Reading a nanobody interface, step by step

The starting design is a nanobody that sits against a mostly helical patch of its target, the 3-oxoacyl-[acyl-carrier-protein] reductase of Maritalea myrionectae.

Target sequence: MTANKPAKGALVVGATGGMGQAIALALAERHYQLVLVGRDGKALADLADRCAAVGGTAFTAAIDISDTSSLPDKIEAEIAKLDQLELMVHCAGTYAGGTADEADLAAWDHALDTNFRAFVHISRTALPAINKSGHGAVICIGSLGYAGPAIQVASKQALAGYCERLFEDVREYGTKVCLIRPGFVNTKFVNSARLDRTKMVQPDDIARTMFYVLDMPQTSCPSEIKLRPQFTPYKKS

Starting nanobody: QVQLQESGGGLVQPGGSLRLSCAASGSVSSIRAMGWYRQPPGKQREWVATILRGGDTRYADSVKGRFAISRDNAKNTVYLQMNDLKPEDTAVYYCNAMLIYSNSWGQGTQVTVSS

In silico complex, binder last:
Amino acid sequence: MTANKPAKGALVVGATGGMGQAIALALAERHYQLVLVGRDGKALADLADRCAAVGGTAFTAAIDISDTSSLPDKIEAEIAKLDQLELMVHCAGTYAGGTADEADLAAWDHALDTNFRAFVHISRTALPAINKSGHGAVICIGSLGYAGPAIQVASKQALAGYCERLFEDVREYGTKVCLIRPGFVNTKFVNSARLDRTKMVQPDDIARTMFYVLDMPQTSCPSEIKLRPQFTPYKKS
Amino acid sequence: QVQLQESGGGLVQPGGSLRLSCAASGSVSSIRAMGWYRQPPGKQREWVATILRGGDTRYADSVKGRFAISRDNAKNTVYLQMNDLKPEDTAVYYCNAMLIYSNSWGQGTQVTVSS
């Protein structure tokens, strides 16, 4: 690191989630200046301290991204703290259960807002700065399958379609766009008696996949990566 | 869970040296980084040094050139060699093991630098 070069800046949305914390720490180890977005201010502060200890600098933003009415203004104020912004990682998400004929619509609206609409607003706000670097990136964490509640599946497919078109909109700036689609990931929020946590995708595997994309030369952009457990995580009964 | 056991604190004159040790046990393969923090009398805990899994080291500006962190992987032990100690280095020193979602802390060891 040199005293005269602006620090690499990254926006991490969903930073206190299972994958988000691994991503934030991995970026901090590479001396990124970070904006960490999540809802839990204490968890954000703890994460920021850990990022600093491993070589990063972190700003925290306690923001509810499901409330999009002022989301662009809040994000703009936070990314302005960075020397420059060249990376956005979106790993926020929430689960809403139920069947389409019996859904709690407030919960389903919240899931759509969190899982998809927030990404649209945040990326729109961040992209002008990301594009300026000439080598920026948007990394979006989706999911593998078409299984689960309709709103979950729909929001993940919306992300996939959006990222496909988003790349076309920004590729001429040198901005990479990659959708990473993991299977079961071993996060602190997983609570399944039927799954062997040691056989799931690990959060650090996601961070390693992100750096594979970021370190790719400017002639190529891995645009979609499926990342599955090597062995089935289902326990034998 | 990771358990940490510190040792090596004590009373030393200004300009002297001490070596702190921190032995880790339990789920040690989960550790991303180990390090040392200190809490001076009447002040908040502050970061001192970190050693990453890959071996890279980092130091607070106040201790650079005087302190050295190292690791013995066979013993799962991290050391802090403290040289040229100053009265302002007086603190309780805590070993830290960083996991993805949490920190583990030792019980602390007192270092007193006094003439």

All structures and binding effects here are model predictions, not experimental findings. Numbering runs sequentially along each chain, without an antibody scheme.

In the nanobody's CDR1, R32 forms salt bridges with target E29 and D204. Its CDR2 and framework residue W47 cover target A53, V54 and G55. Its CDR3 lies against target G18, Q21 and A22 and hydrogen-bonds through its backbone to target R50. Each step alters the best design so far, called the parent.

What does R58V do in CDR2?

Prediction: It scores level with the parent and is not kept. Valine rests against target V54 and G55 as arginine did, and binder L52 picks up contact with target E29. A short side chain seems sufficient in this setting.

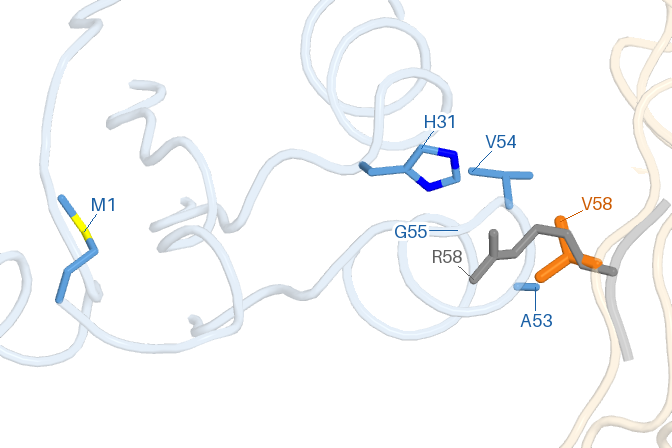
R58V near target V54 and G55, with the old side chain gray, the new one orange and target residues blue. Throughout, dashed lines are the polar contacts of just the one model drawn; the text goes by what most predictions agree on, which may be fewer bonds.

How do L99Q and Y101T fare together in CDR3?

Prediction: The pair comes out ahead and becomes the parent. Binder position 99 keeps its backbone hydrogen bond to target R50. Threonine at 101 retains contact with target Q21 but gives up tyrosine's hydrogen bond to the target G18 backbone and its packing against target G18, T187 and K188. These losses do not explain the gain, and neither substitution can be credited alone.

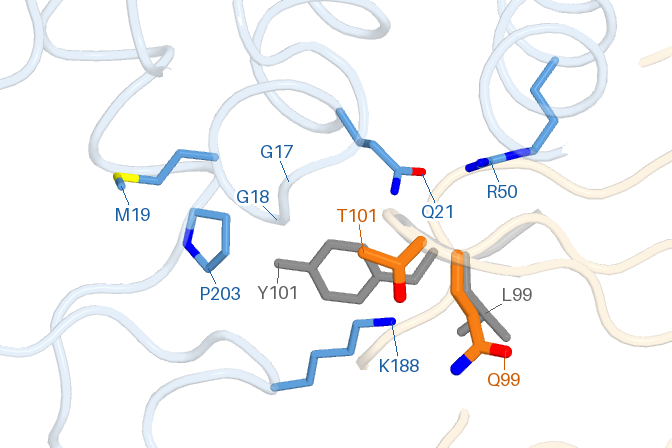
L99Q and Y101T with target G18, Q21, R50 and K188.

What follows from L52P in CDR2 with I100V in CDR3?

Prediction: This variant scores below the parent. Leucine lay against target E29 and V54, whereas proline only grazes V54. Valine, a carbon shorter than isoleucine, holds target Q21 and A22 but loses P203. Reduced packing at either site may be the cost, although binder T50 gains packing against target A53.

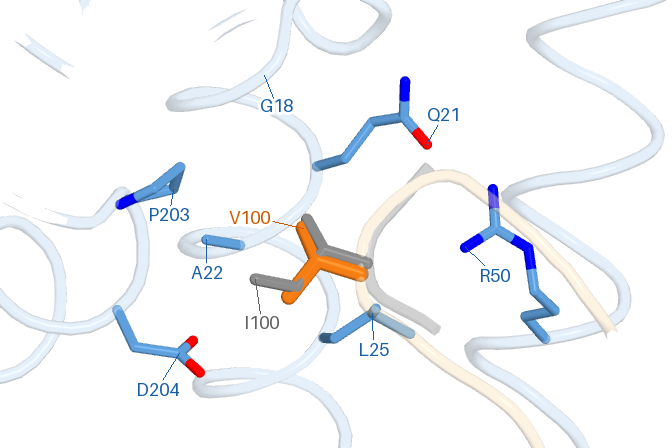
I100V with target Q21, A22 and P203.

Does T101S change anything?

Prediction: The result is about even, and the parent stays. Serine keeps the hydroxyl but lacks threonine's methyl group, and only brushes target Q21 and R50. Threonine's closer packing against Q21 therefore appears to matter little.

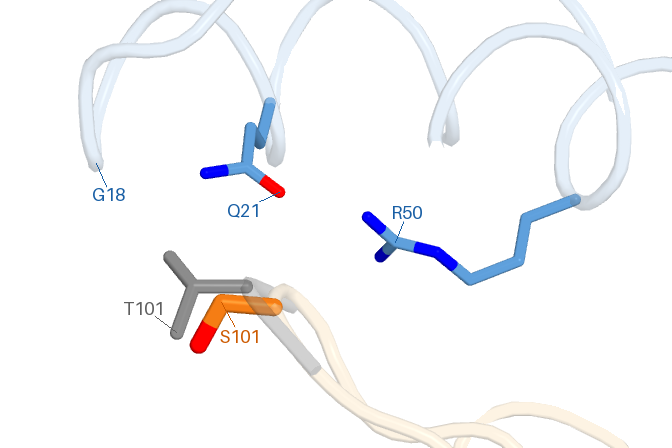
T101S with target G18, Q21 and R50.

What about the neighbouring substitutions I100V and T101V?

Prediction: Together they come out behind. Binder V100 keeps target A22 and its backbone hydrogen bond to target R50, but no longer reaches target Q21 or P203. Binder V101 meets Q21 as threonine did. The lost packing, the lost hydroxyl or both could be responsible.

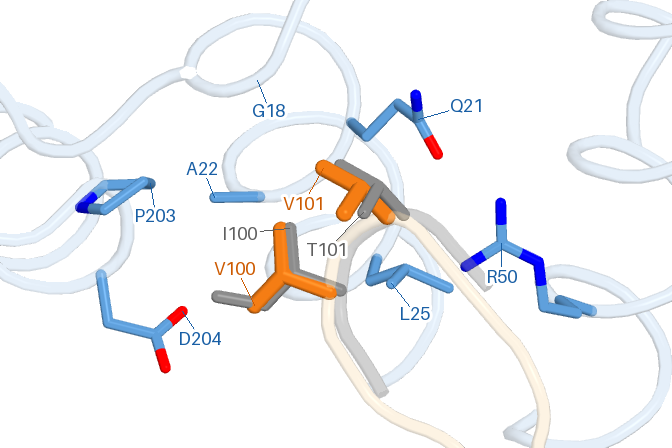
I100V and T101V with target Q21, A22, R50 and P203.

How does the design respond to R32K in CDR1 with I100P?

Prediction: It scores far below the parent. The variant cannot be placed reliably, so its contacts are unknown. Lysine may not reproduce arginine's salt bridges to target E29 and D204, and proline may distort the backbone that bonds to target R50, but this step cannot separate the two.

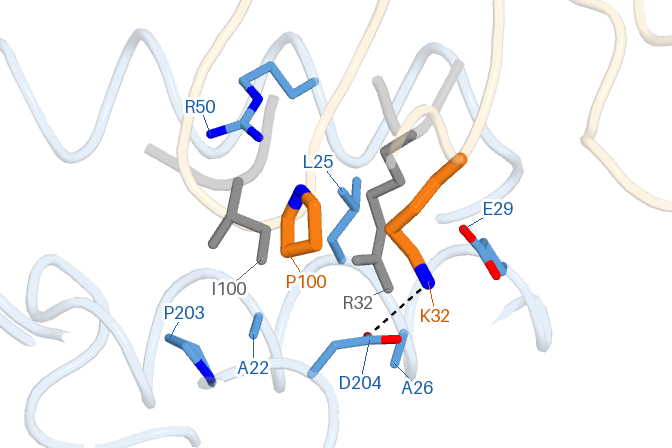
R32K and I100P with target E29, R50 and D204.

Where does R58N leave the design?

Prediction: It finishes roughly level, so arginine stays. Asparagine only skims target A53, V54 and G55, suggesting that arginine's packing against V54 and G55 adds little in this parent.

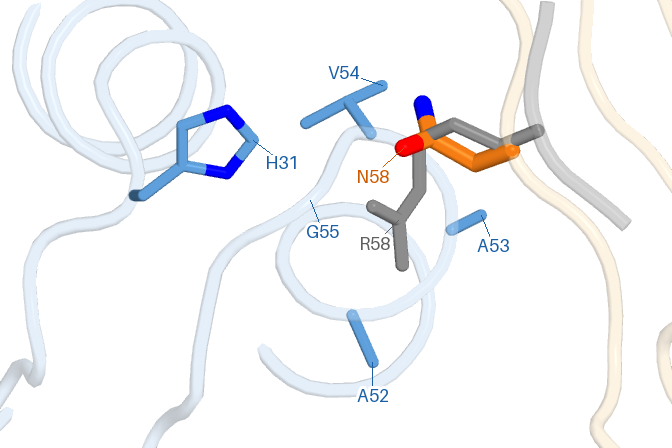
R58N with target A53, V54 and G55.

What does T101V do by itself?

Prediction: Valine comes out behind threonine. Both touch target Q21, so the contacts do not explain the difference. Their shapes are nearly identical, with a methyl replacing a hydroxyl. Since serine was tolerated, the hydroxyl is probably what suits this spot.

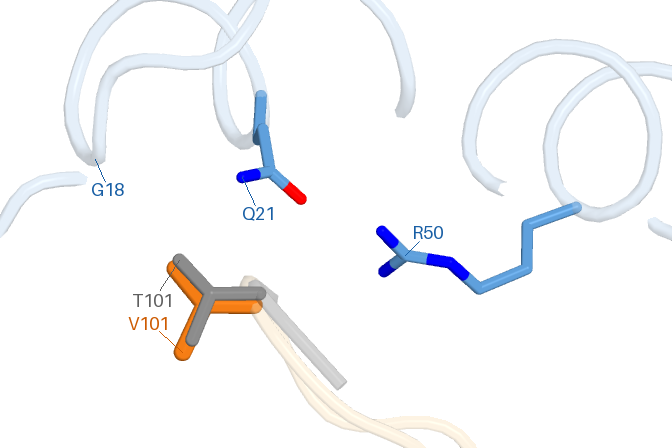
T101V with target G18, Q21 and R50.

And what of T101I?

Prediction: Isoleucine falls far behind the parent. Threonine rested against target Q21, but this variant has no dependable placement. Set beside serine and valine, it suggests that losing polarity is costly here and that extra bulk compounds the cost.

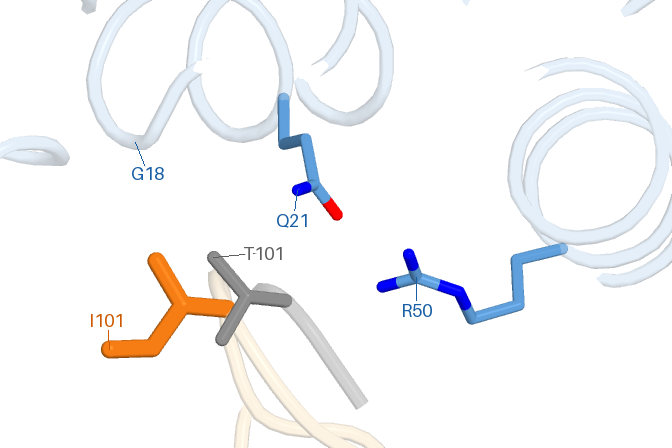
T101I with target G18, Q21 and R50.

What happens when R32K is paired with I100R?

Prediction: The pair scores far below the parent, and how it docks is uncertain. A long, charged arginine may fit poorly where isoleucine lay against target Q21, A22 and P203. However, R32K also alters the partner of target E29 and D204, so the blame cannot be assigned.

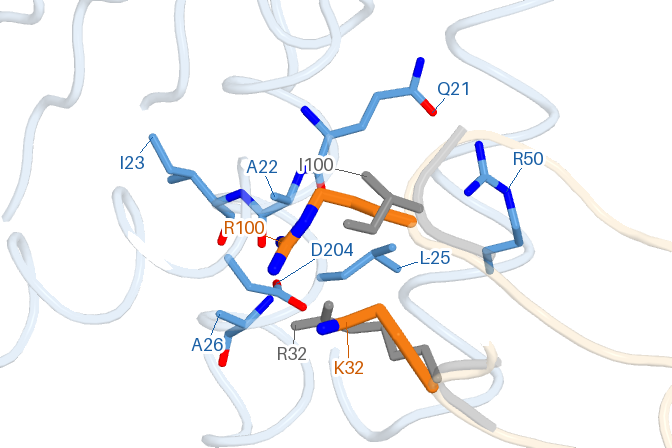
R32K and I100R, laid onto the parent's pose, with target Q21, A22, L25 and D204.

How do R32P and R58K compare with the parent?

Prediction: They come out far behind, with no trustworthy pose to inspect. Proline cannot form salt bridges with target E29 and D204, and it constrains the loop. Binder position 58, beside target V54 and G55, has tolerated other residues, which makes R32P the likelier cause without proving it.

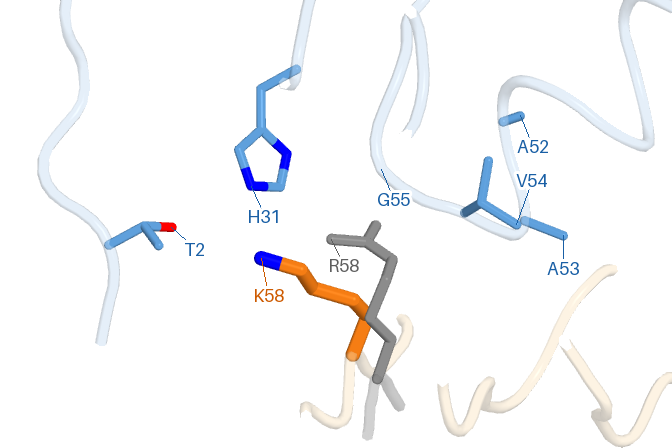
R58K with target H31, V54 and G55.

What is the effect of R32Y alone?

Prediction: It scores far above the parent and replaces it. Tyrosine keeps the contact with target L25 and trades the salt bridges for a hydrogen bond to target E29. Binder R58 now hydrogen-bonds to the backbone of target E29 and V54 and leans on target H31, while binder I100 loses target P203. An aromatic ring may suit this partly nonpolar helix face and let CDR2 settle more favorably.

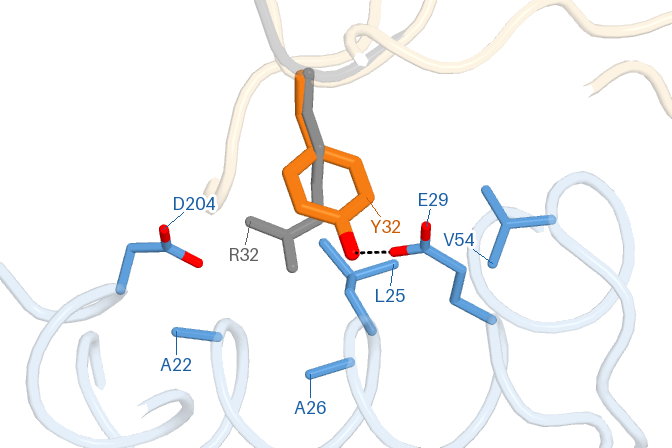
R32Y with target L25, E29 and D204.

How does L52N play out in CDR2?

Prediction: It lands far below the new parent. Asparagine still touches target V54 and replaces leucine's packing against target E29 with a hydrogen bond. Binder Y32 gains packing against E29 and a hydrogen bond to the target A26 backbone, but binder R58 loses its newly acquired contacts. Leucine's nonpolar bulk may support an arrangement worth more than the added bonds.

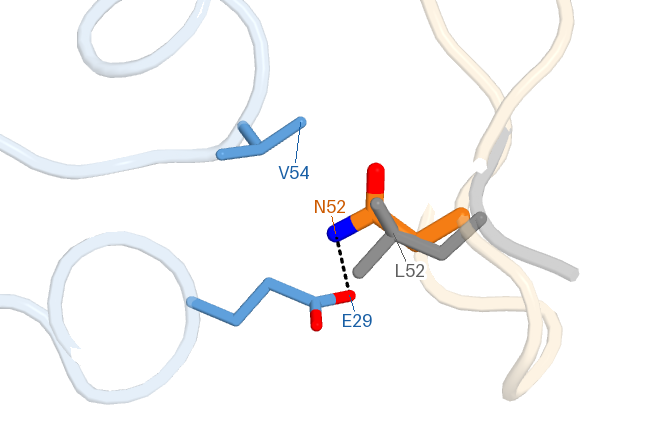
L52N with target E29 and V54.

What comes of Y32W with N103S in CDR3?

Prediction: The pair roughly ties with the parent and is not kept. Tryptophan lacks tyrosine's hydrogen bond to target E29 but spreads across target L25, E29 and V54. Serine only grazes target R50, where asparagine packed. Aromatic packing may matter more than that hydrogen bond, though the substitutions could be offsetting each other.

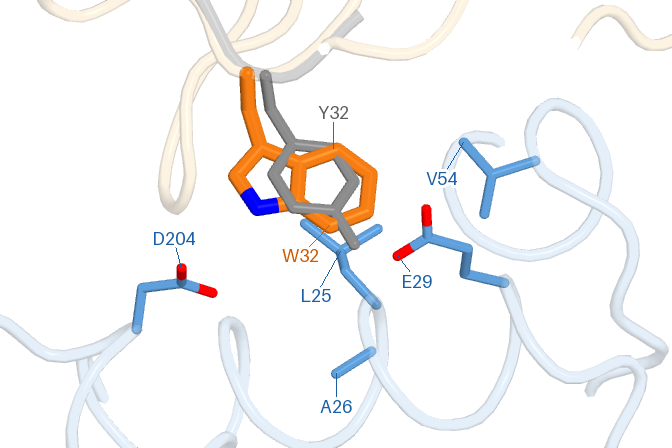
Y32W with target L25, E29 and V54.

What if N103S is combined with Q99F?

Prediction: This pair comes out ahead and is carried forward. Phenylalanine only brushes target L25 and R50, and the backbone hydrogen bond from binder position 99 to R50 disappears. Serine also makes little contact with R50. Binder Y32 gains packing against target E29, while binder M98 loses target L25. These contacts do not readily explain the gain, and neither substitution is tested alone.

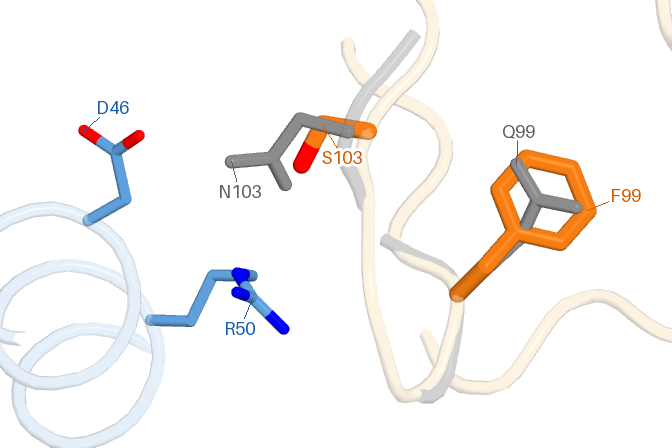
Q99F and N103S with target D46 and R50.

The best design overall carries R32Y, L99F, Y101T and N103S. It scores far above the start, and its interface is predicted with confidence.

Final nanobody: QVQLQESGGGLVQPGGSLRLSCAASGSVSSIYAMGWYRQPPGKQREWVATILRGGDTRYADSVKGRFAISRDNAKNTVYLQMNDLKPEDTAVYYCNAMFITSSSWGQGTQVTVSS

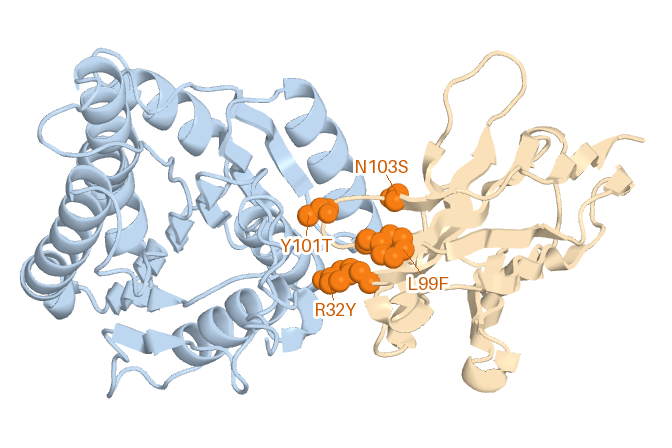
The final complex, with the target pale blue, the binder pale orange and side chains that differ from the start as orange spheres.

Against this target, the predictions favor an aromatic residue at binder position 32, facing target L25 and E29, with the clearest support for tyrosine. They favor leucine at 52 against target E29 and V54, and a small hydroxyl-bearing residue at 101 beside target Q21. Isoleucine at 100, against target Q21 and A22 with its backbone bonded to target R50, looks worth keeping, though it is never changed alone.

Around these, binder W47 and T50 hold target A53, binder M98 lies against target R50 and V54, and binder R53 forms a salt bridge with target D204. Binder R58 seems replaceable early on but bonds to the target backbone once Y32 is present. Binder F99 and S103 are favored as a pair.

The predictions disfavor valine or isoleucine at binder position 101 and asparagine at 52. Paired substitutions also give less direct warnings against proline at 32, 52 or 100, lysine at 32, and valine or arginine at 100.